The target is a bacterial acyl-homoserine-lactone synthase.

Target sequence: MNYDIKIFTPAHIDRGDLRAMFKLRYSVFHERLGWDVKSQDGMERDEFDDLPEVAYVLAKHPNGSVDACWRLLPTTGAYMLRDSFPELLHGQPAPHSDDCWELSRFAVATDRVGTANATFGDMPMALMRQSAQFALENNISRYVTVTTPVMERMLRHQGLHVHRMGPSIRIGVASAVALIVEIDHITLSAIGSQAAH

Starting binder: MPPLFELTVYLDQFDEENRELIREVAEELERVTKGRVRIRLIEDSSRERLSDEDQNRVMSALFQLYVYYVYFAGFRRR

A model of the two together, with the target as the first chain:
């Protein structure tokens, strides 16, 4: 079954889709993972979702449900690495550039996607491909994200061009790194995107 | 509660670098999902080493499981 995967800004996102995304995030983080998340009406959102420049990658099922999402924030405004996890910068200046954006808040409805579809294993790569296409269209050369050392190694194993900004730091029960993903021919090849040249 | 998903991986079929990553993924999957997604590891299976291509196929499947069940929208401090 083919998902419609698109990027939306606040000016262009349907309010029903936005609510569905916040409910997906609540379902993933609270109900599946057991996190004590801030919520209202079964929706998970934070202060970064109120920023006018926020963008979202949404995977929408033909039945209208939002089954996967990712958040994009420009580094020229507020974003999670700089404003919530500055220790992961290890004293380096936070990225602040038109060509660098942050990825955060990835969520997938695994009960609807991962078990019933032959392309179930391709949803994360599909979101990565759409995010990379957005980067090419907007002259974004890199993404930054707060993630785990295991995710870093998995991305590197998949062939993406990634590097950390510094050593991991324990945050709560998990270790975290600030990771840079270069949107170049190496990464595009690894995620199955046609290189732009 | 029994797991929703269990996969068996024979570690002696993999090169050492892949073995280390598989162990970490398996540990995190089980911990984060509270046992609902489990990778059972067998250290001494006497099975032949997988080709590089087949090892990469398994590592790609583990990547997808990790992203589905472990990777989330970033860390939550508050």

All structures and binding effects here were predicted rather than measured, and they may be mistaken.

The first mutant carried one swap in the binder's second helix, S60→Y, and was computed to be strongly favorable. The serine had only grazed the target's Q158. Tyrosine reached farther, lying against the target's M125 and Q194 and hydrogen bonding to its D122. A ring with a hydroxyl at its tip probably suits this mix of greasy and polar neighbors. The mutant became the reference, the design against which later swaps were made and compared.

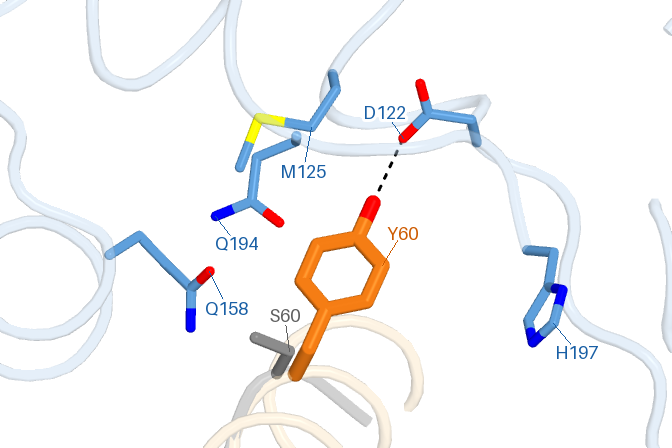
Binder swap S60→Y, with the old side chain in gray, the new one in orange, and target residues D122, M125, Q158 and Q194 in blue. These views use one predicted model apiece and draw its polar contacts as dashes; the discussion ignores those that don't recur across predictions.

E28→D in the first helix and A61→Q in the second were together computed to be favorable. The shorter acid at 28 drew back from the target's V150, and neither residue at 61 kept hold of the target, so these sites do not explain the gain. Farther along, the binder's F72 and F75 picked up the target's F106 and T148, respectively, which may have helped. Both swaps entered the reference.

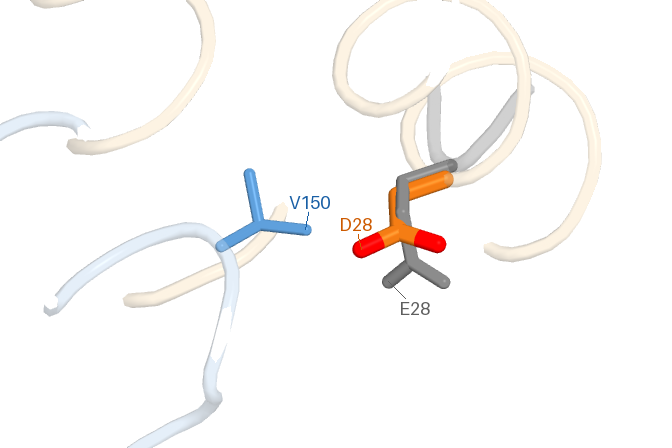
Binder swap E28→D beside the target's V150.

For E20→R, G74→Y and F75→L, the computed effect was strongly unfavorable. The binder's F75, in the loop after the second helix, had filled a largely nonpolar patch including the target's F85, V146, I171 and A176. Leucine made no lasting contact there, nor did the new tyrosine anywhere. Reversing the charge at 20 also removed a salt bridge to the target's R153. Either loss could have mattered, and the reference stayed.

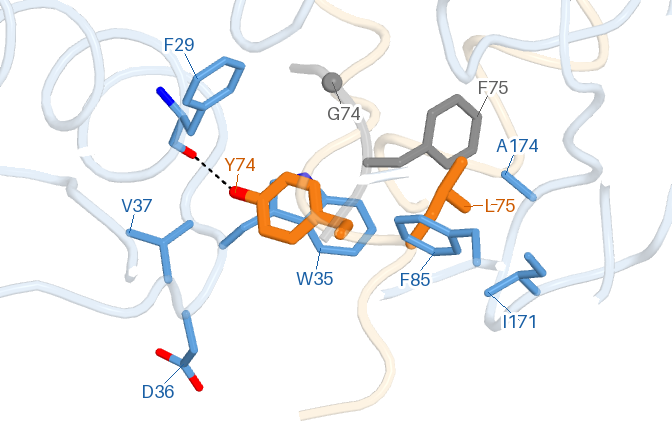
Binder swaps F75→L and G74→Y with the target's F29, W35, F85, I171 and A174.

Pairing L21→E with Y60→T was computed to be highly unfavorable. In the reference, L21 of the first helix had rested against the target's R153, M154 and H157, while Y60 bonded to its D122. The mutant could not be placed reliably on the target, so its contacts are unknown. Giving up two hydrophobic side chains, one for a charge, is a plausible cause.

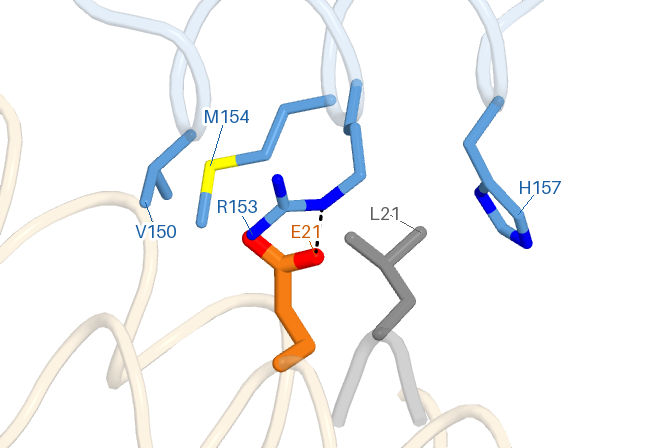
Binder swap L21→E with the target's V150, R153, M154 and H157.

The combination of Y60→L and F75→S came out unfavorable in the computation. Leucine could not hydrogen bond to the target's D122 and only brushed its M125 and Q158. Serine left the patch around the target's F85 and V146 for W35, and the binder's R77 lost its salt bridge to the target's E87. Both smaller side chains seem to have left useful surface uncovered.

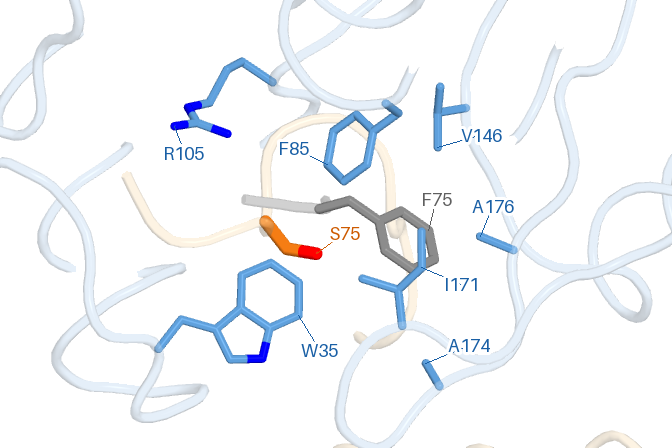
Binder swap F75→S with the target's W35, F85, V146 and I171.

N18→R, Y71→W, F72→K and R78→N were computed to be very unfavorable as a set. Arginine at 18 still touched the target's H157 but lost the hydrogen bond to it. In the loop, tryptophan kept the target's F106 and M151 and traded a bond to T145 for one to T147, while position 78 lost only faint contacts. Lysine at 72 abandoned the target's F106 and lay beside its R32, where like charges may have added to the cost.

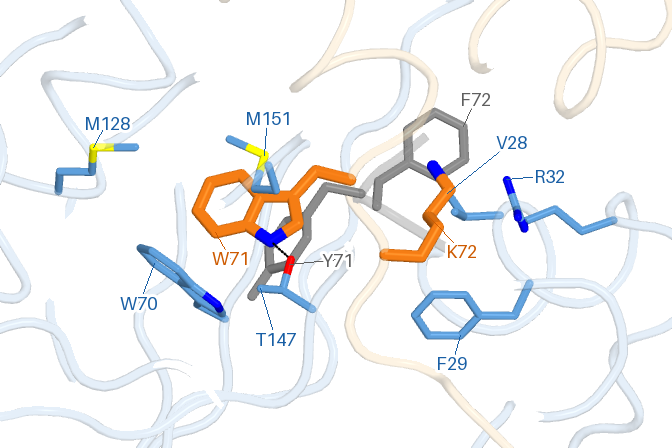
Binder swaps F72→K and Y71→W with the target's V28, R32, W70, T147 and M151.

A mutant with F5→D, F63→M and Y66→H was also computed to be strongly unfavorable. In the second helix, the binder's F63 had nestled among the target's M128, M154, L155 and Q158, and methionine kept only M154. Histidine lost the hydrogen bond that Y66 had made to the target's T148, and aspartate in the first strand let go of the target's A116. The whole binder moved, suggesting that these rings had helped to seat it.

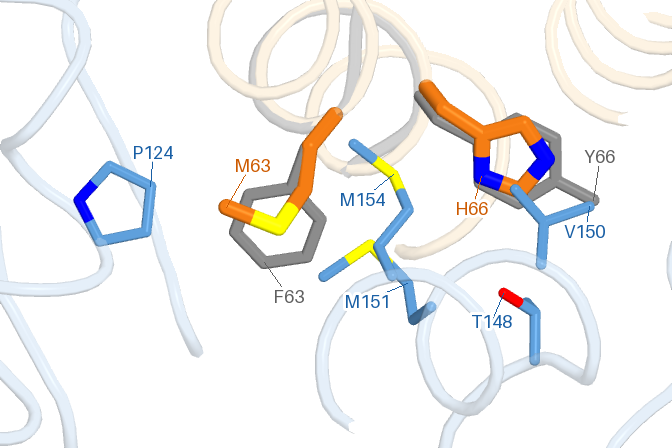
Binder swaps F63→M and Y66→H with the target's T148, V150, M151 and M154, the old binder overlaid on the new pose.

The computed result of V67→P with Y69→D was a large unfavorable change. The binder's V67 had sat among the target's F106, P124 and M151, and proline lost that footing. Because proline cannot donate a backbone hydrogen bond, it may also have distorted the second helix. Aspartate gave up the target's T110 and T115 for a salt bridge to its R32, but the binder settled in a different position, with its L21 pulled off the target's M154 and H157.

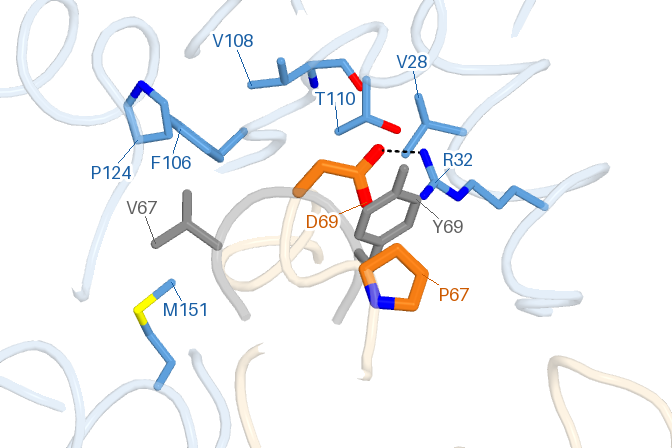
Binder swaps Y69→D and V67→P with the target's R32, F106, T110, P124 and M151.

Y68→F, Y69→H and Y71→L were jointly computed to be unfavorable. The new rings at 68 and 69, near the end of the second helix, kept most of the old contacts. The clearest change was at 71, where tyrosine had touched the target's F106, T147 and M151 and hydrogen bonded to its T145. Leucine retained only F106.

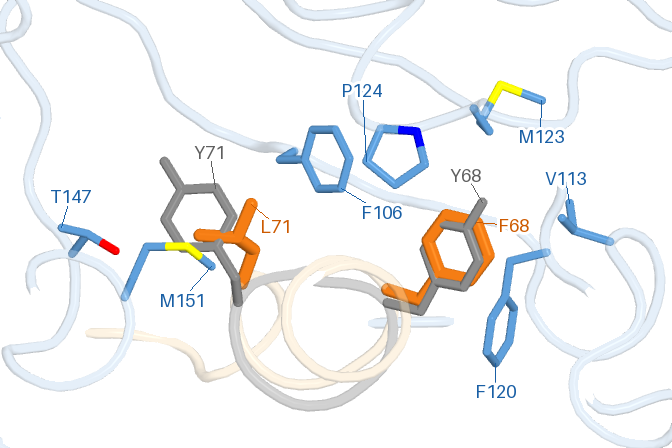
Binder swaps Y68→F and Y71→L with the target's F106, F120, P124, T147 and M151.

On its own, Y71→E was computed to be unfavorable. Like leucine, glutamate kept only the target's F106, losing the other contacts and the bond to T145. The tyrosine therefore appeared to be useful in this reference, probably because it could cover nonpolar surface while reaching a polar partner.

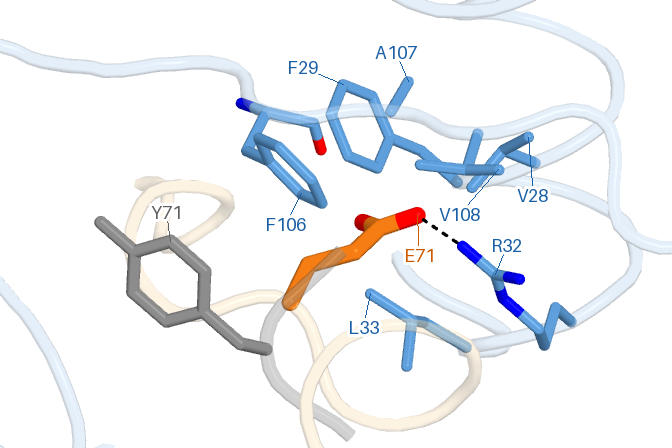
Binder swap Y71→E with the target's R32, L33, F106 and V108.

Another single swap, M59→F in the second helix, had an unfavorable computed effect. Both side chains leaned on the target's H157, but with phenylalanine present the binder's N18 and L21 lost their hold on that histidine. The rigid ring may have crowded a spot that flexible methionine could share.

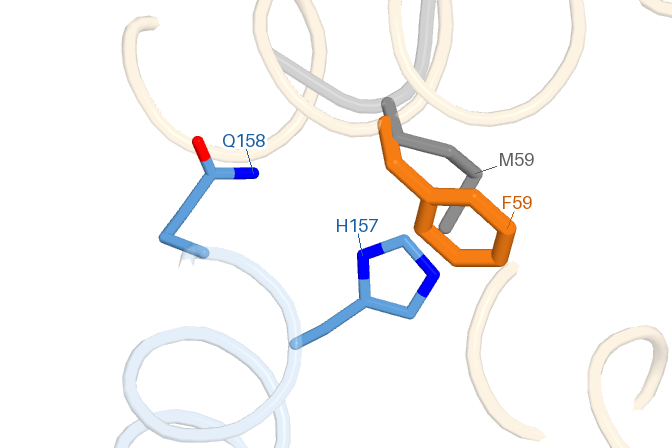
Binder swap M59→F with the target's H157 and Q158.

E24→D, V32→F and F75→P were computed to be favorable together. Aspartate preserved the salt bridge to the target's R153. Proline left the patch that F75 had filled and rested on the target's W35 and V37. Meanwhile, phenylalanine at 32 reached the target's T148 and A174, which valine had not, and the binder's F72 gained the target's W35 and V146. Partial replacement of the old F75 contacts may explain why losing that ring was tolerated this time. All three swaps were carried forward.

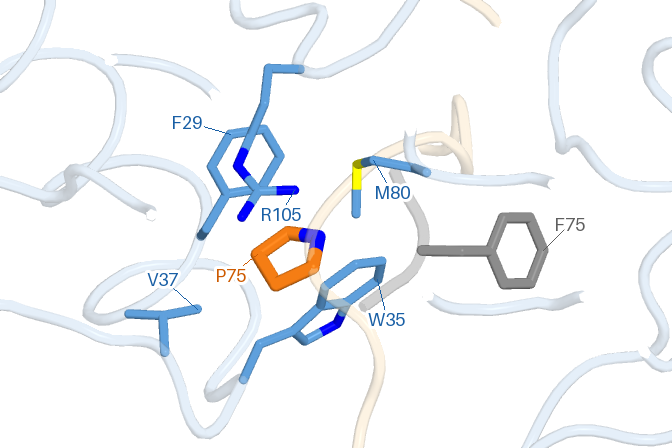
Binder swap F75→P with the target's F29, W35, V37 and R105, the old binder overlaid on the new pose.

R57→M with Q61→L, both in the second helix, gave an unfavorable computed result. Position 57 stayed clear of the target, and leucine lost only a slight touch on the target's A118. The contacts do not account for the decline.

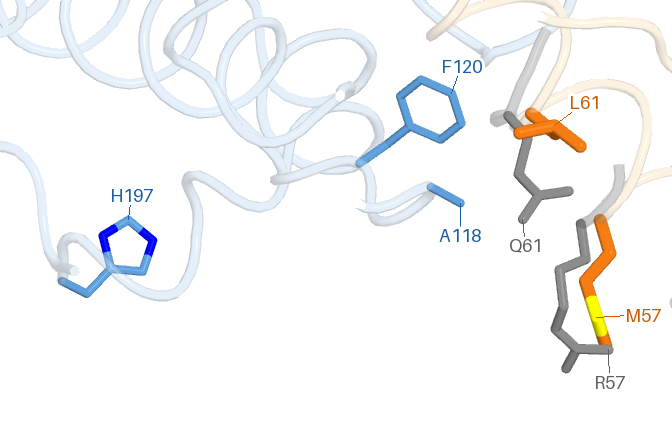
Binder swaps Q61→L and R57→M with the target's A118, F120 and H197.

The mutant combining D24→N, L65→Y, V67→Y and Y69→F was computed to be sharply unfavorable. Neutral asparagine lost the salt bridge to the target's R153, although the binder's E20 formed one instead. The new rings kept their predecessors' partners, including the target's F106, P124 and M151 at position 67. Their bulk may have disturbed the neighbors, since the binder's Y68 lost a backbone bond to the target's R32, and F72 came away from the target's W35 and V146.

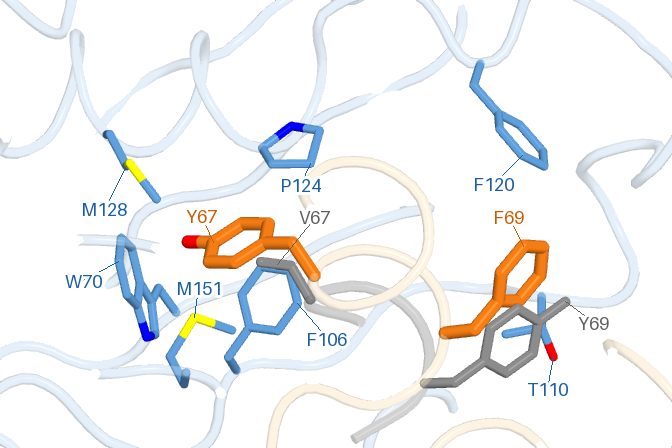
Binder swaps V67→Y and Y69→F with the target's F106, T110, F120, P124 and M151.

For L21→Y, F63→V, P75→W and R76→T, the computed outcome was heavily unfavorable. Tryptophan refilled the patch around the target's F85 and V146, and threonine touched its W35. However, valine at 63 kept only the target's M154, and tyrosine at 21 only its R153. The binder shifted and lost its links to the target's H157. Recovering the loop's patch apparently could not offset the losses along the helices.

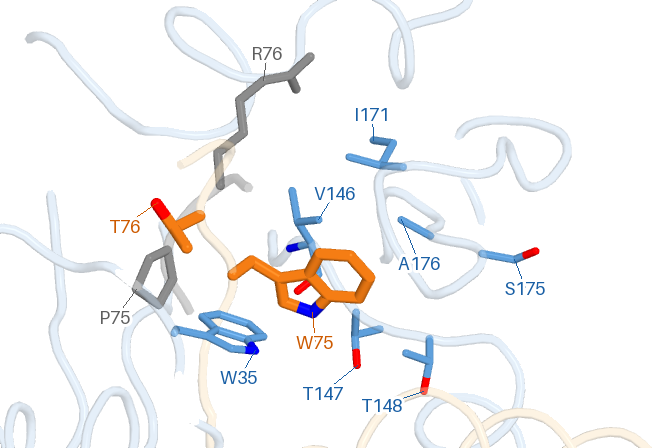
Binder swaps P75→W and R76→T with the target's W35, V146, T147, I171 and A176.

R31→F, K34→R, Y68→A and R76→F were computed to be favorable as a group. Arginine at 76 had hardly engaged the target, whereas phenylalanine filled the patch once held by F75, including the target's F85, V146, I171 and A176. The new F31 lay more firmly against the target's V173, and R34 reached its G34. Alanine gave up the broad contacts of Y68, keeping only the target's F120, while the binder's Q64 gained hydrogen bonds to the target's D122 and the backbone of M125. F76 is a likely contributor, though no mutant isolated it. This became the reference.

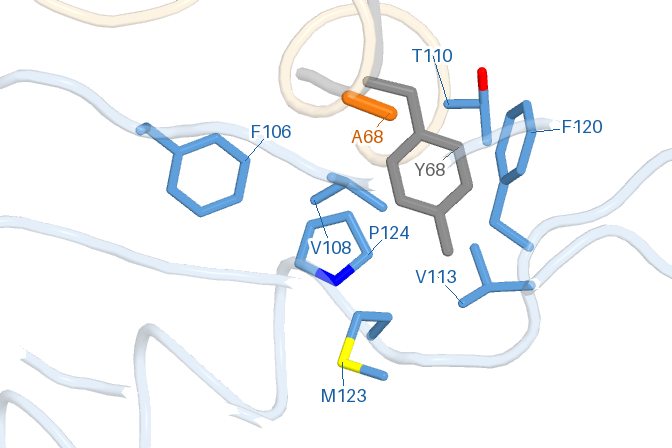
Binder swap Y68→A with the target's V108, T110, F120, M123 and P124.

The loop swaps Y71→G, F72→I and R77→K were computed to be roughly neutral. The binder's Y71 had by now been touching only the target's F106, so glycine had less to lose. Isoleucine at 72 reached the target's F106, M128 and M151, perhaps compensating. Lysine exchanged a backbone bond to the target's G172 for contacts around its W35. The reference was kept.

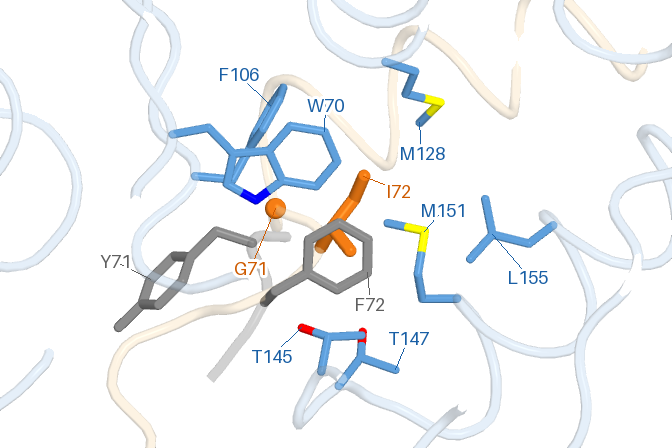
Binder swaps F72→I and Y71→G with the target's W70, F106, M128, T147 and M151.

The best design overall carried E24→D, E28→D, R31→F, V32→F, K34→R, S60→Y, A61→Q, Y68→A, F75→P and R76→F. It was computed to be much more favorable than the start, with a confidently predicted interface.

Final binder: MPPLFELTVYLDQFDEENRELIRDVAEDLEFFTRGRVRIRLIEDSSRERLSDEDQNRVMYQLFQLYVAYVYFAGPFRR

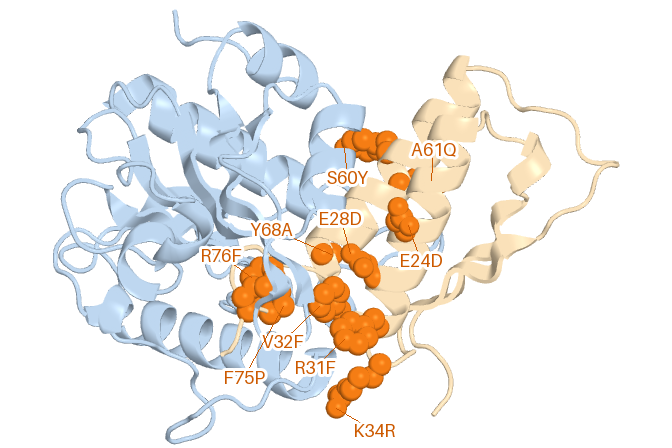
The final complex, with the target in pale blue, the binder in pale orange, and side chains that differ from the start as orange spheres.

For this target, the predictions favor a hydrophobic helical face with well-placed polar groups. The clearest evidence is for tyrosine at binder position 60, covering the target's M125 and bonding to its D122. Mostly from combined swaps, they also favor a ring at 63 against the target's M128, M154 and L155, tyrosine at 66 bonding to its T148, and compact valine at 67 beside its F106 and M151. The target's H157 appears best served by binder residues N18, L21 and M59 together, its R153 by an acid at 24, and its D122 and nearby backbone by glutamine at 64.

In the loop, the predictions favor a phenylalanine in the target's patch around F85, V146 and I171, supplied from 75 or 76, with rings at 31 and 32 covering the neighboring V173 and A174. They also favor nonpolar cover for the target's F106 from 71 or 72, while a large side chain at 68 seems dispensable. They weigh against shrinking 60 or 63, putting proline or a bulky ring at 67, crowding H157 with a ring at 59, and placing charges at 21, 71 or 72.